The target is a two-component system response regulator from Azospirillum, possibly a single domain of it.

Target sequence: MRPAPASATIAIVEDDPIVRNSLGSLIRSFGYRISLFACAEDFLGSPPEGVGCLISDITMPGMSGLDLQIAVKARMPEMPVLLLTAFPDPRIRDRAMASGARMFLEKPVDPDDLQTILQRILRERDQT

Starting binder sequence: GIKIRKRKDKKGERVSEVYIKDDDNNELESASVEADVVFTVSKHNGEFWLQLKSVKTGKVLYLEIDEDSAKKVRDFIDSDEDIEVEVPIINQ

Modelled complex:
């Protein structure tokens, strides 16, 4: 039996509109609200209201997911950031974690794992 | 729905093409992933998810499908003879 859906919002940054919407559908199936952004710059230009976690692809035109993590850490240090990559690179992983990313995940992420990760992150935020 | 078709590249190697269409029109046909795609079918909280990863770009699609469709896709992946499968997508 699933617990009642959380009302938290998950922000997603992904440049491909079809990929973005499909990930949104998965996250919505976990019971969360979603906020979709086509690029890192659009997320940074919007005030974060009610966003409990940011999920971003690393490889994007313009500002990368790593650049986004660095900017978010400087401006919104309490915002957990999950970075996704299809092509894991230990150097990039080390930089992401050193800059404060909450997790660095290889795509595809198993839906059970992703749901568990998000539940843990949001529970921690609710307790602060 | 989603249509998956096997074909051979110029070297005779098997590759898969994926075509995604909505019920309204053909707007999602332009998102067809050419060349190699890795397929994974998973079950999560009683729901079935087809995960499609483009080898070229690394982009991943998560598509909800019903149980019968999950079985069809798994059988298609394992078949040497089947060249095409089409299954409905739930709430996309």
């Amino acid at each position: 039996m699933r617990p009642a859906p959380a009302s938290a919002t998950i922000a997603i940054v992904e440049d491909d509109p079809i990929v973005r919407n499909s990930l949104g559908s998965l996250i919505r199936s976990f019971g969360y609200r979603i906020s979709l952004f086509a690029c890192a710059e659009d997320f940074l230009g919007s005030p974060p209201e009610g966003v409990g976690c940011l999920i971003s692809d690393i490889t994007m035109p313009g500002m990368s997911g790593l650049d986004l993590q660095i900017a978010v850490k400087a401006r919104m240090p309490e915002m957990p950031v999950l970075l996704l990559t299809a092509f894991p690179d230990p150097r990039i992983r080390d930089r992401a974690m050193a800059s404060g990313a909450r997790m660095f995940l290889e795509k595809p992420v198993d839906p059970d794992d992703l749901q568990t990760i998000l539940q843990r992150i949001l529970r921690e935020r609710d307790q602060t | 729905g989603i249509k998956i078709r096997k074909r051979k590249d110029k070297k005779g190697e098997r590759v898969s093409e994926v075509y995604i269409k909505d019920d309204d029109n053909n707007e999602l046909e332009s998102a067809s992933v050419e060349a190699d795609v890795v397929f994974t079918v998973s079950k999560h909280n009683g729901e079935f998810w087809l995960q499609l990863k483009s080898v070229k770009t690394g982009k991943v699609l998560y598509l909800e499908i019903d149980e019968d469709s999950a079985k069809k896709v798994r059988d298609f992946i394992d078949s040497d003879e089947d060249i095409e499968v089409e299954v409905p997508i739930i709430n996309q």

All structures and binding outcomes described here are computed predictions, not experimental measurements.

Trial 1 makes the swaps W49A and V60Y in the starting binder, the initial template, and ranks far worse. In the template, Trp49 lies against target Leu26 and Ser29, and Val60 against target Lys107 and Pro108. The variant cannot be placed reliably, so lost ring packing at 49 and crowding at 60 are both possible causes.

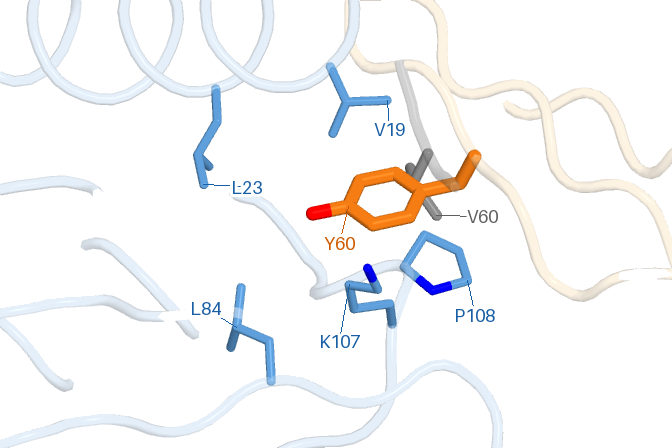
V60Y near target Val19, Leu23, Lys107 and Pro108, with the old side chain gray, the new one orange and target residues blue. In every panel, a dashed line is a polar contact in that particular model; a bond that most other predictions lack is treated as absent in the text.

In trial 2, A31S and V55L are predicted to be neutral and are not kept. Binder loop residues Ala31 and Val55 only graze target Ile18 and Phe87, respectively, and their replacements make no lasting contact.

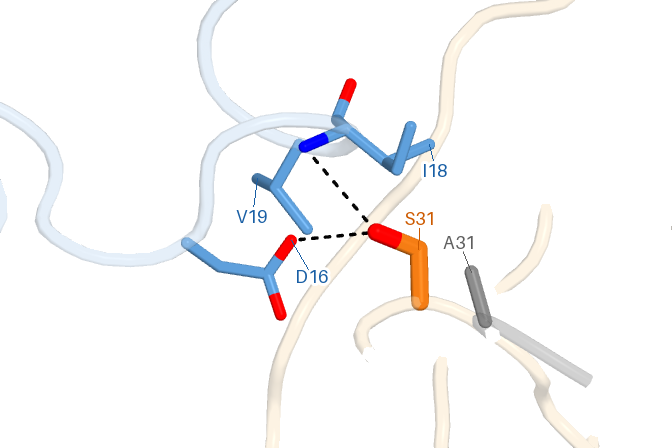
A31S beside target Asp16, Ile18 and Val19.

Trial 3 combines A31E, E47L and K59H and ranks about level with the template, which stays. Binder Lys59 forms salt bridges with target Glu14, Asp15 and Asp57, whereas His59 rests against target Asp16 and Val19. Positions 31 and 47 lose only marginal contacts. The salt bridges appear dispensable, at least in this combination.

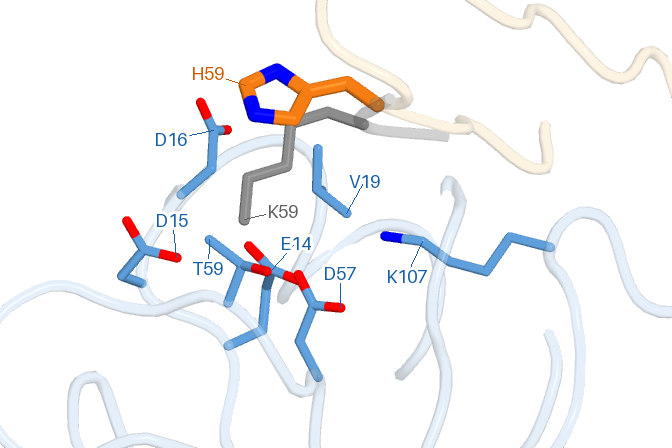
K59H among target Glu14, Asp15, Asp16, Val19 and Asp57.

Trial 4, with E47M, Q51L and Y62F, also leaves the ranking and the template unchanged. Phe62 still contacts target Ser22, Leu23 and Leu26 but, lacking the hydroxyl, loses the hydrogen bond to the target's Val109 backbone. New contacts may compensate: Met47 meets target Ser29, Leu51 meets target Pro111, and binder Ser42 engages target Asp110 and Pro111.

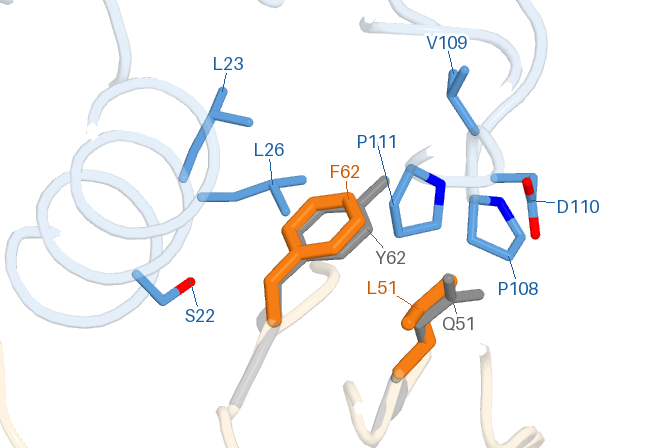
Y62F and Q51L with target Leu23, Leu26, Val109 and Pro111.

In trial 5, K53A with L61R is disfavored by the calculation. The template's Lys53 touches target Ala86 and hydrogen-bonds to the target's Lys107 backbone, while Leu61 covers target Ile18 and Val19. No dependable pose emerges for the variant. A charge on that hydrophobic pair is a plausible cause, although neither swap is tested alone.

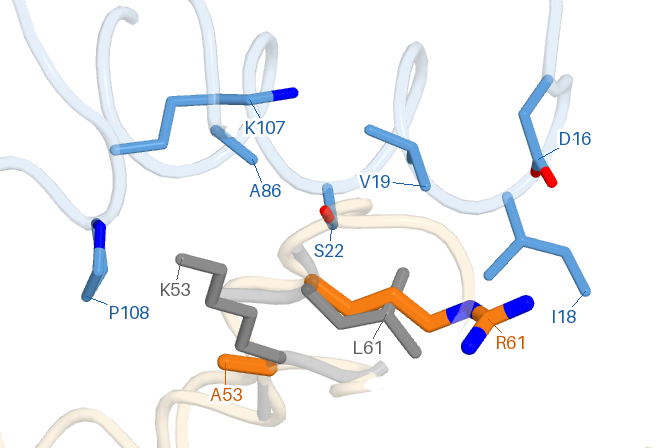
L61R and K53A near target Ile18, Val19, Ala86 and Lys107.

For W49F and L61Y in trial 6, the predicted effect is strongly negative. Binder Trp49 and Leu61 normally sit along a target helix, at Leu26 and Ser29 and at Ile18 and Val19, but the variant's position is uncertain. A smaller ring at 49 may cover too little, or a bulkier residue at 61 may fit poorly.

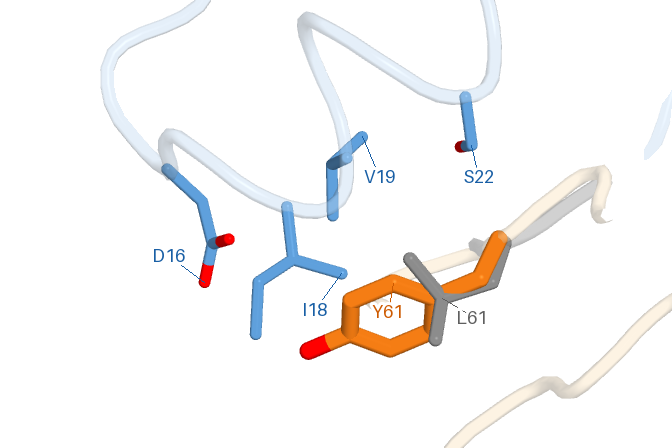
L61Y facing target Asp16, Ile18, Val19 and Ser22.

Trial 7 tests H44N alone, ranks better and becomes the template. On the binder's third strand, Asn44 retains histidine's hydrogen bonds to target Asp112 and Gln115 and its contact with target Pro111. It gives up the other packing, including target Phe30, and the bond to the Asp112 backbone. The smaller amide may suit this polar edge more comfortably, though no added contact explains the gain.

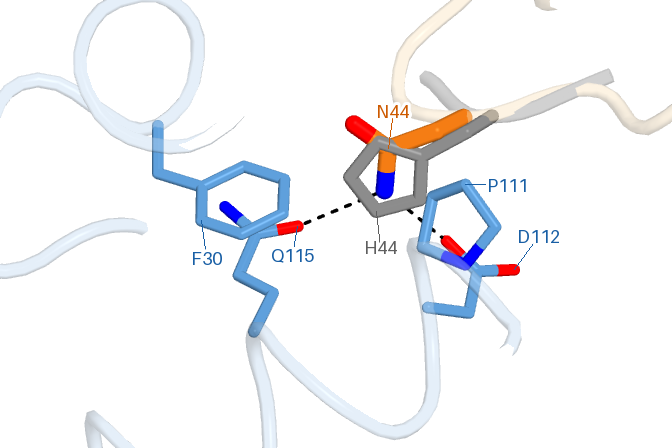
H44N with target Phe30, Pro111, Asp112 and Gln115.

In trial 8, E29K and S42R are predicted to be beneficial, and both are carried forward. Binder Ser42 only skims target Asp110 and Pro111, whereas Arg42 packs against that proline. Lys29 newly brushes target Ile18, and Tyr62 gains contact with target Pro108. A positive charge near target Asp110 may help, but the two contributions cannot be separated.

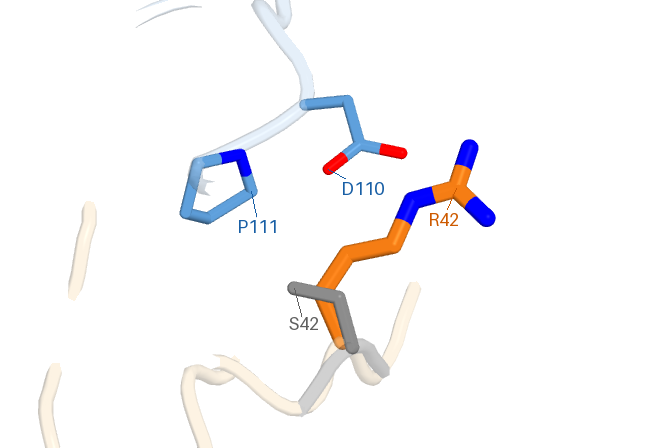
S42R beside target Asp110 and Pro111.

Y62M, the single swap of trial 9, ranks far worse. The template's Tyr62 nestles against target Leu23, Leu26 and Pro108 and hydrogen-bonds to target Ser22 and Val109, while the methionine variant has no reliable placement. Since phenylalanine is tolerated in trial 4, the aromatic ring probably matters more than the hydroxyl.

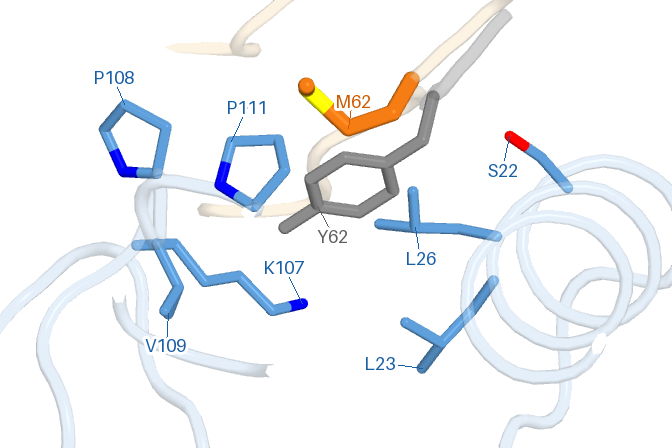
Y62M amid target Ser22, Leu23, Leu26, Pro108 and Val109.

Trial 10 introduces V18A and V33P, which the calculation favors, and both join the template. Neither binder position, 18 on the second strand or 33 in a loop, holds a contact with the target before or after. The interface does not explain the result, which may reflect a change in the binder's own shape or rigidity.

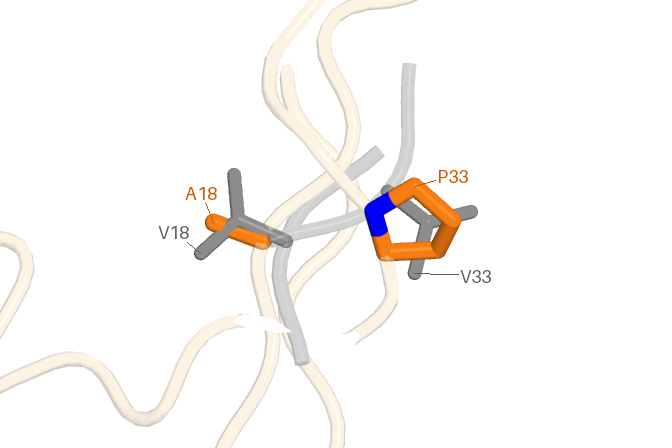
V18A and V33P, with no target residue close enough to draw.

T40Q, K53L and V55L are predicted to be neutral in trial 11 and are set aside. Replacing binder Lys53 removes hydrogen bonds to the target backbone at Ala86 and Lys107, while positions 40 and 55 stay peripheral. New packing elsewhere, on target Glu14, Ile18 and Pro111, may offset the loss. This tolerance casts more suspicion on L61R in trial 5.

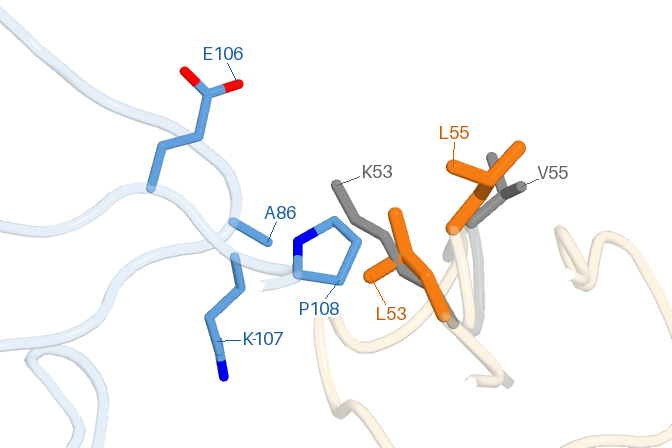
K53L and V55L near target Ala86, Glu106, Lys107 and Pro108.

Trial 12 pairs K56A with Y62L and is strongly disfavored by the calculation. Binder Lys56 hardly reaches target Phe87, whereas Tyr62 spans the target's helix and its loop at Pro108 and Val109. The variant yields no trustworthy pose, and, as with methionine, loss of the ring is the likelier reason.

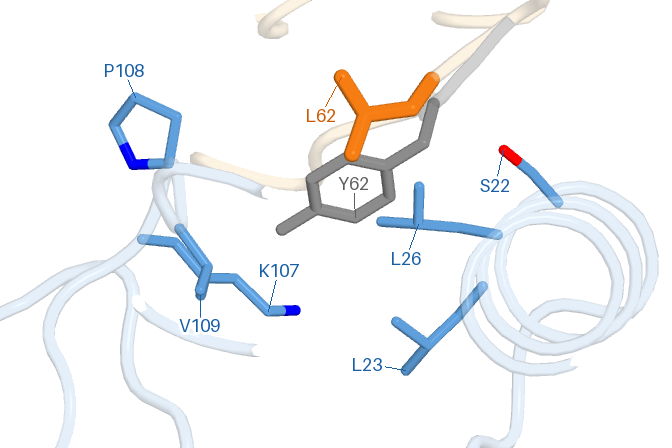
Y62L with target Ser22, Leu23, Leu26, Pro108 and Val109.

With E27L and T57S, trial 13 ranks about the same, so the template stands. Both swaps lie in binder loops: position 27 remains without a stable contact, and Ser57, like threonine, just brushes target Phe87.

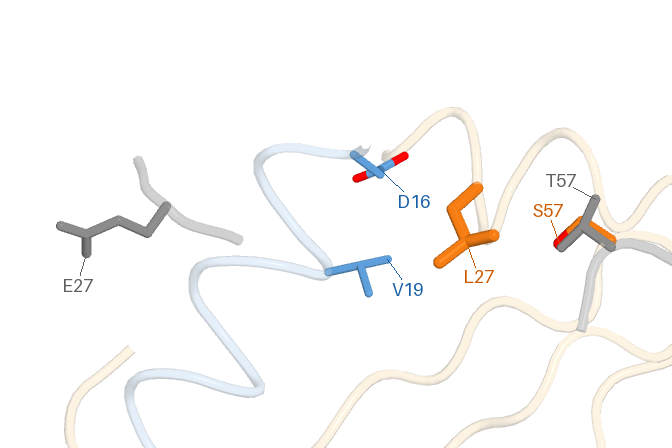
E27L and T57S with target Asp16 and Val19, the old binder overlaid on the new pose.

W49L and Q92T are predicted to be deleterious in trial 14. Leu49 touches target Ser25, Leu26 and Ser29 as tryptophan does, but the binder shifts. Its Arg42 switches salt bridges from target Asp110 to Asp112, and its Asn44 leaves target Pro111 and Asp112 for Ser29. Because position 92 stays off the interface, the result suggests that the large indole helps hold the binder in register.

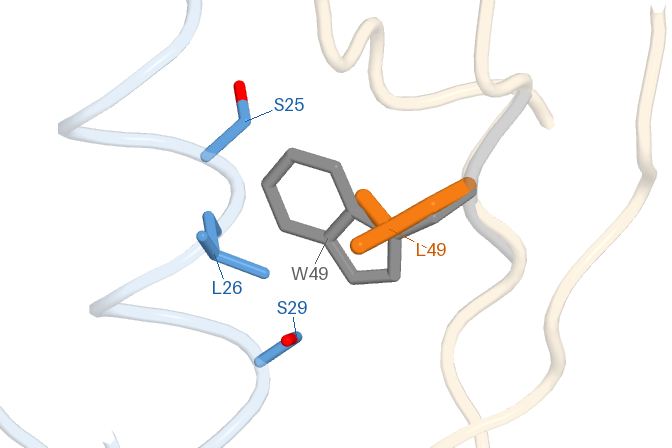
W49L against target Ser25, Leu26 and Ser29, the old binder overlaid on the new pose.

Trial 15 brings together K21Y, Q51L and V55L, with a positive predicted effect, and all three enter the template. Leu51 trades glutamine's hydrogen bond to the target's Val109 backbone for packing across both Pro108 and Pro111, a nonpolar surface suited to leucine. Binder Ala31 also settles onto target Ile18. Tyr21 has no stable contact, and Leu55 only grazes target Phe87. Q51L and V55L each appear in earlier neutral combinations, and no single swap can be credited.

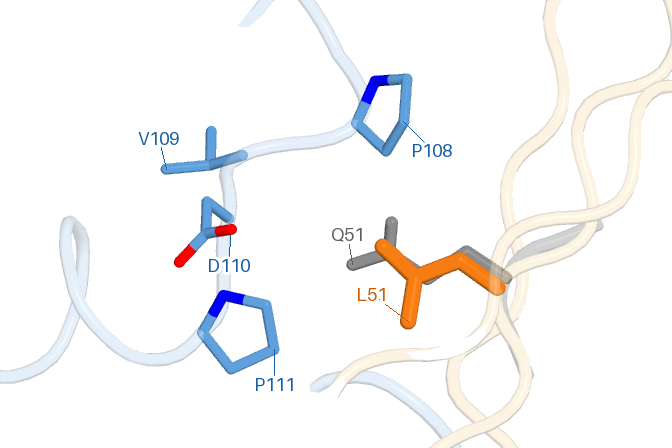
Q51L beside target Pro108, Val109, Asp110 and Pro111.

In trial 16, K11S has essentially no predicted effect and is not retained. Neither lysine nor serine at this binder loop position engages the target.

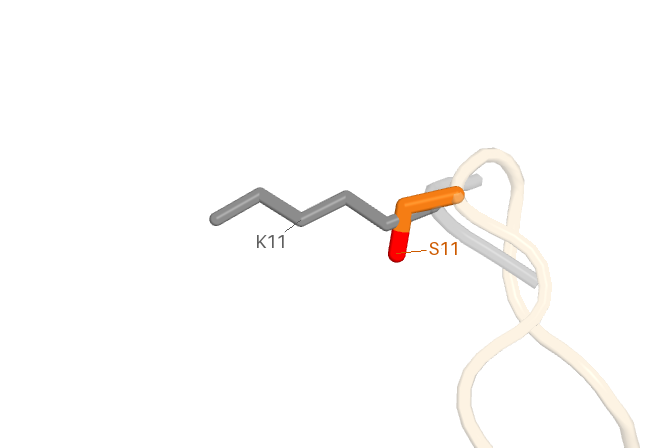
K11S, with no target residue near enough to show.

Trial 17 applies K53E, V60L and Y62E and ranks far worse. In the template, Lys53 forms a salt bridge with target Glu106, Val60 lies on target Lys107 and Pro108, and Tyr62 covers target Leu23, Leu26 and Pro111. The variant cannot be positioned with confidence. Charge repulsion at 53 and a carboxylate in the hydrophobic site at 62 could both contribute, while the role of V60L is unresolved.

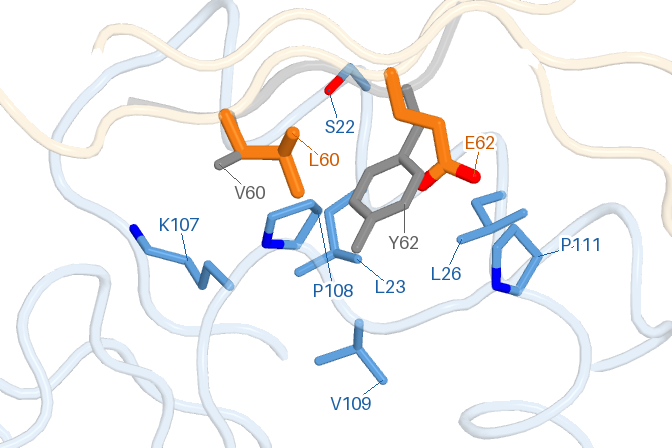
Y62E and V60L near target Leu23, Leu26, Lys107 and Pro108, the variant overlaid on the earlier design's pose.

The best design is that of trial 15, carrying V18A, K21Y, E29K, V33P, S42R, H44N, Q51L and V55L. It ranks far better than the start and has a confidently predicted interface.

Final binder sequence: GIKIRKRKDKKGERVSEAYIYDDDNNELKSASPEADVVFTVRKNNGEFWLLLKSLKTGKVLYLEIDEDSAKKVRDFIDSDEDIEVEVPIINQ

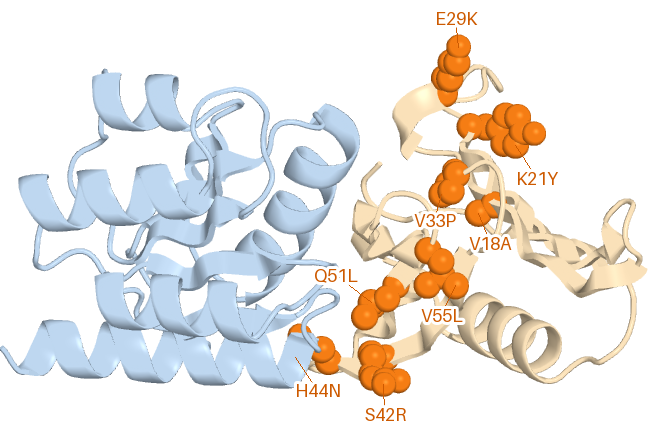
The final complex, with the target pale blue, the binder pale orange and side chains that differ from the start as orange spheres.

Against this target, the predictions favor a binder with a hydrophobic center: an aromatic ring at 62 against target Leu23 and Leu26, tryptophan at 49 over target Leu26 and Ser29, and leucine at 61 on target Ile18 and Val19. Binder Val60 and Leu51 extend this surface toward target Pro108 and Pro111. The evidence is clearest for position 62, since the others change only in combinations.

At the rim, the calculation prefers asparagine to histidine at 44, bonding to target Asp112 and Gln115, and the best design pairs Arg42 with target Asp110. Binder Lys53 and Lys59 complement acidic target residues but appear replaceable. The predictions argue against nonaromatic residues at 62 and smaller ones at 49 and, less certainly, against arginine or tyrosine at 61, larger residues at 60 and a negative charge at 53.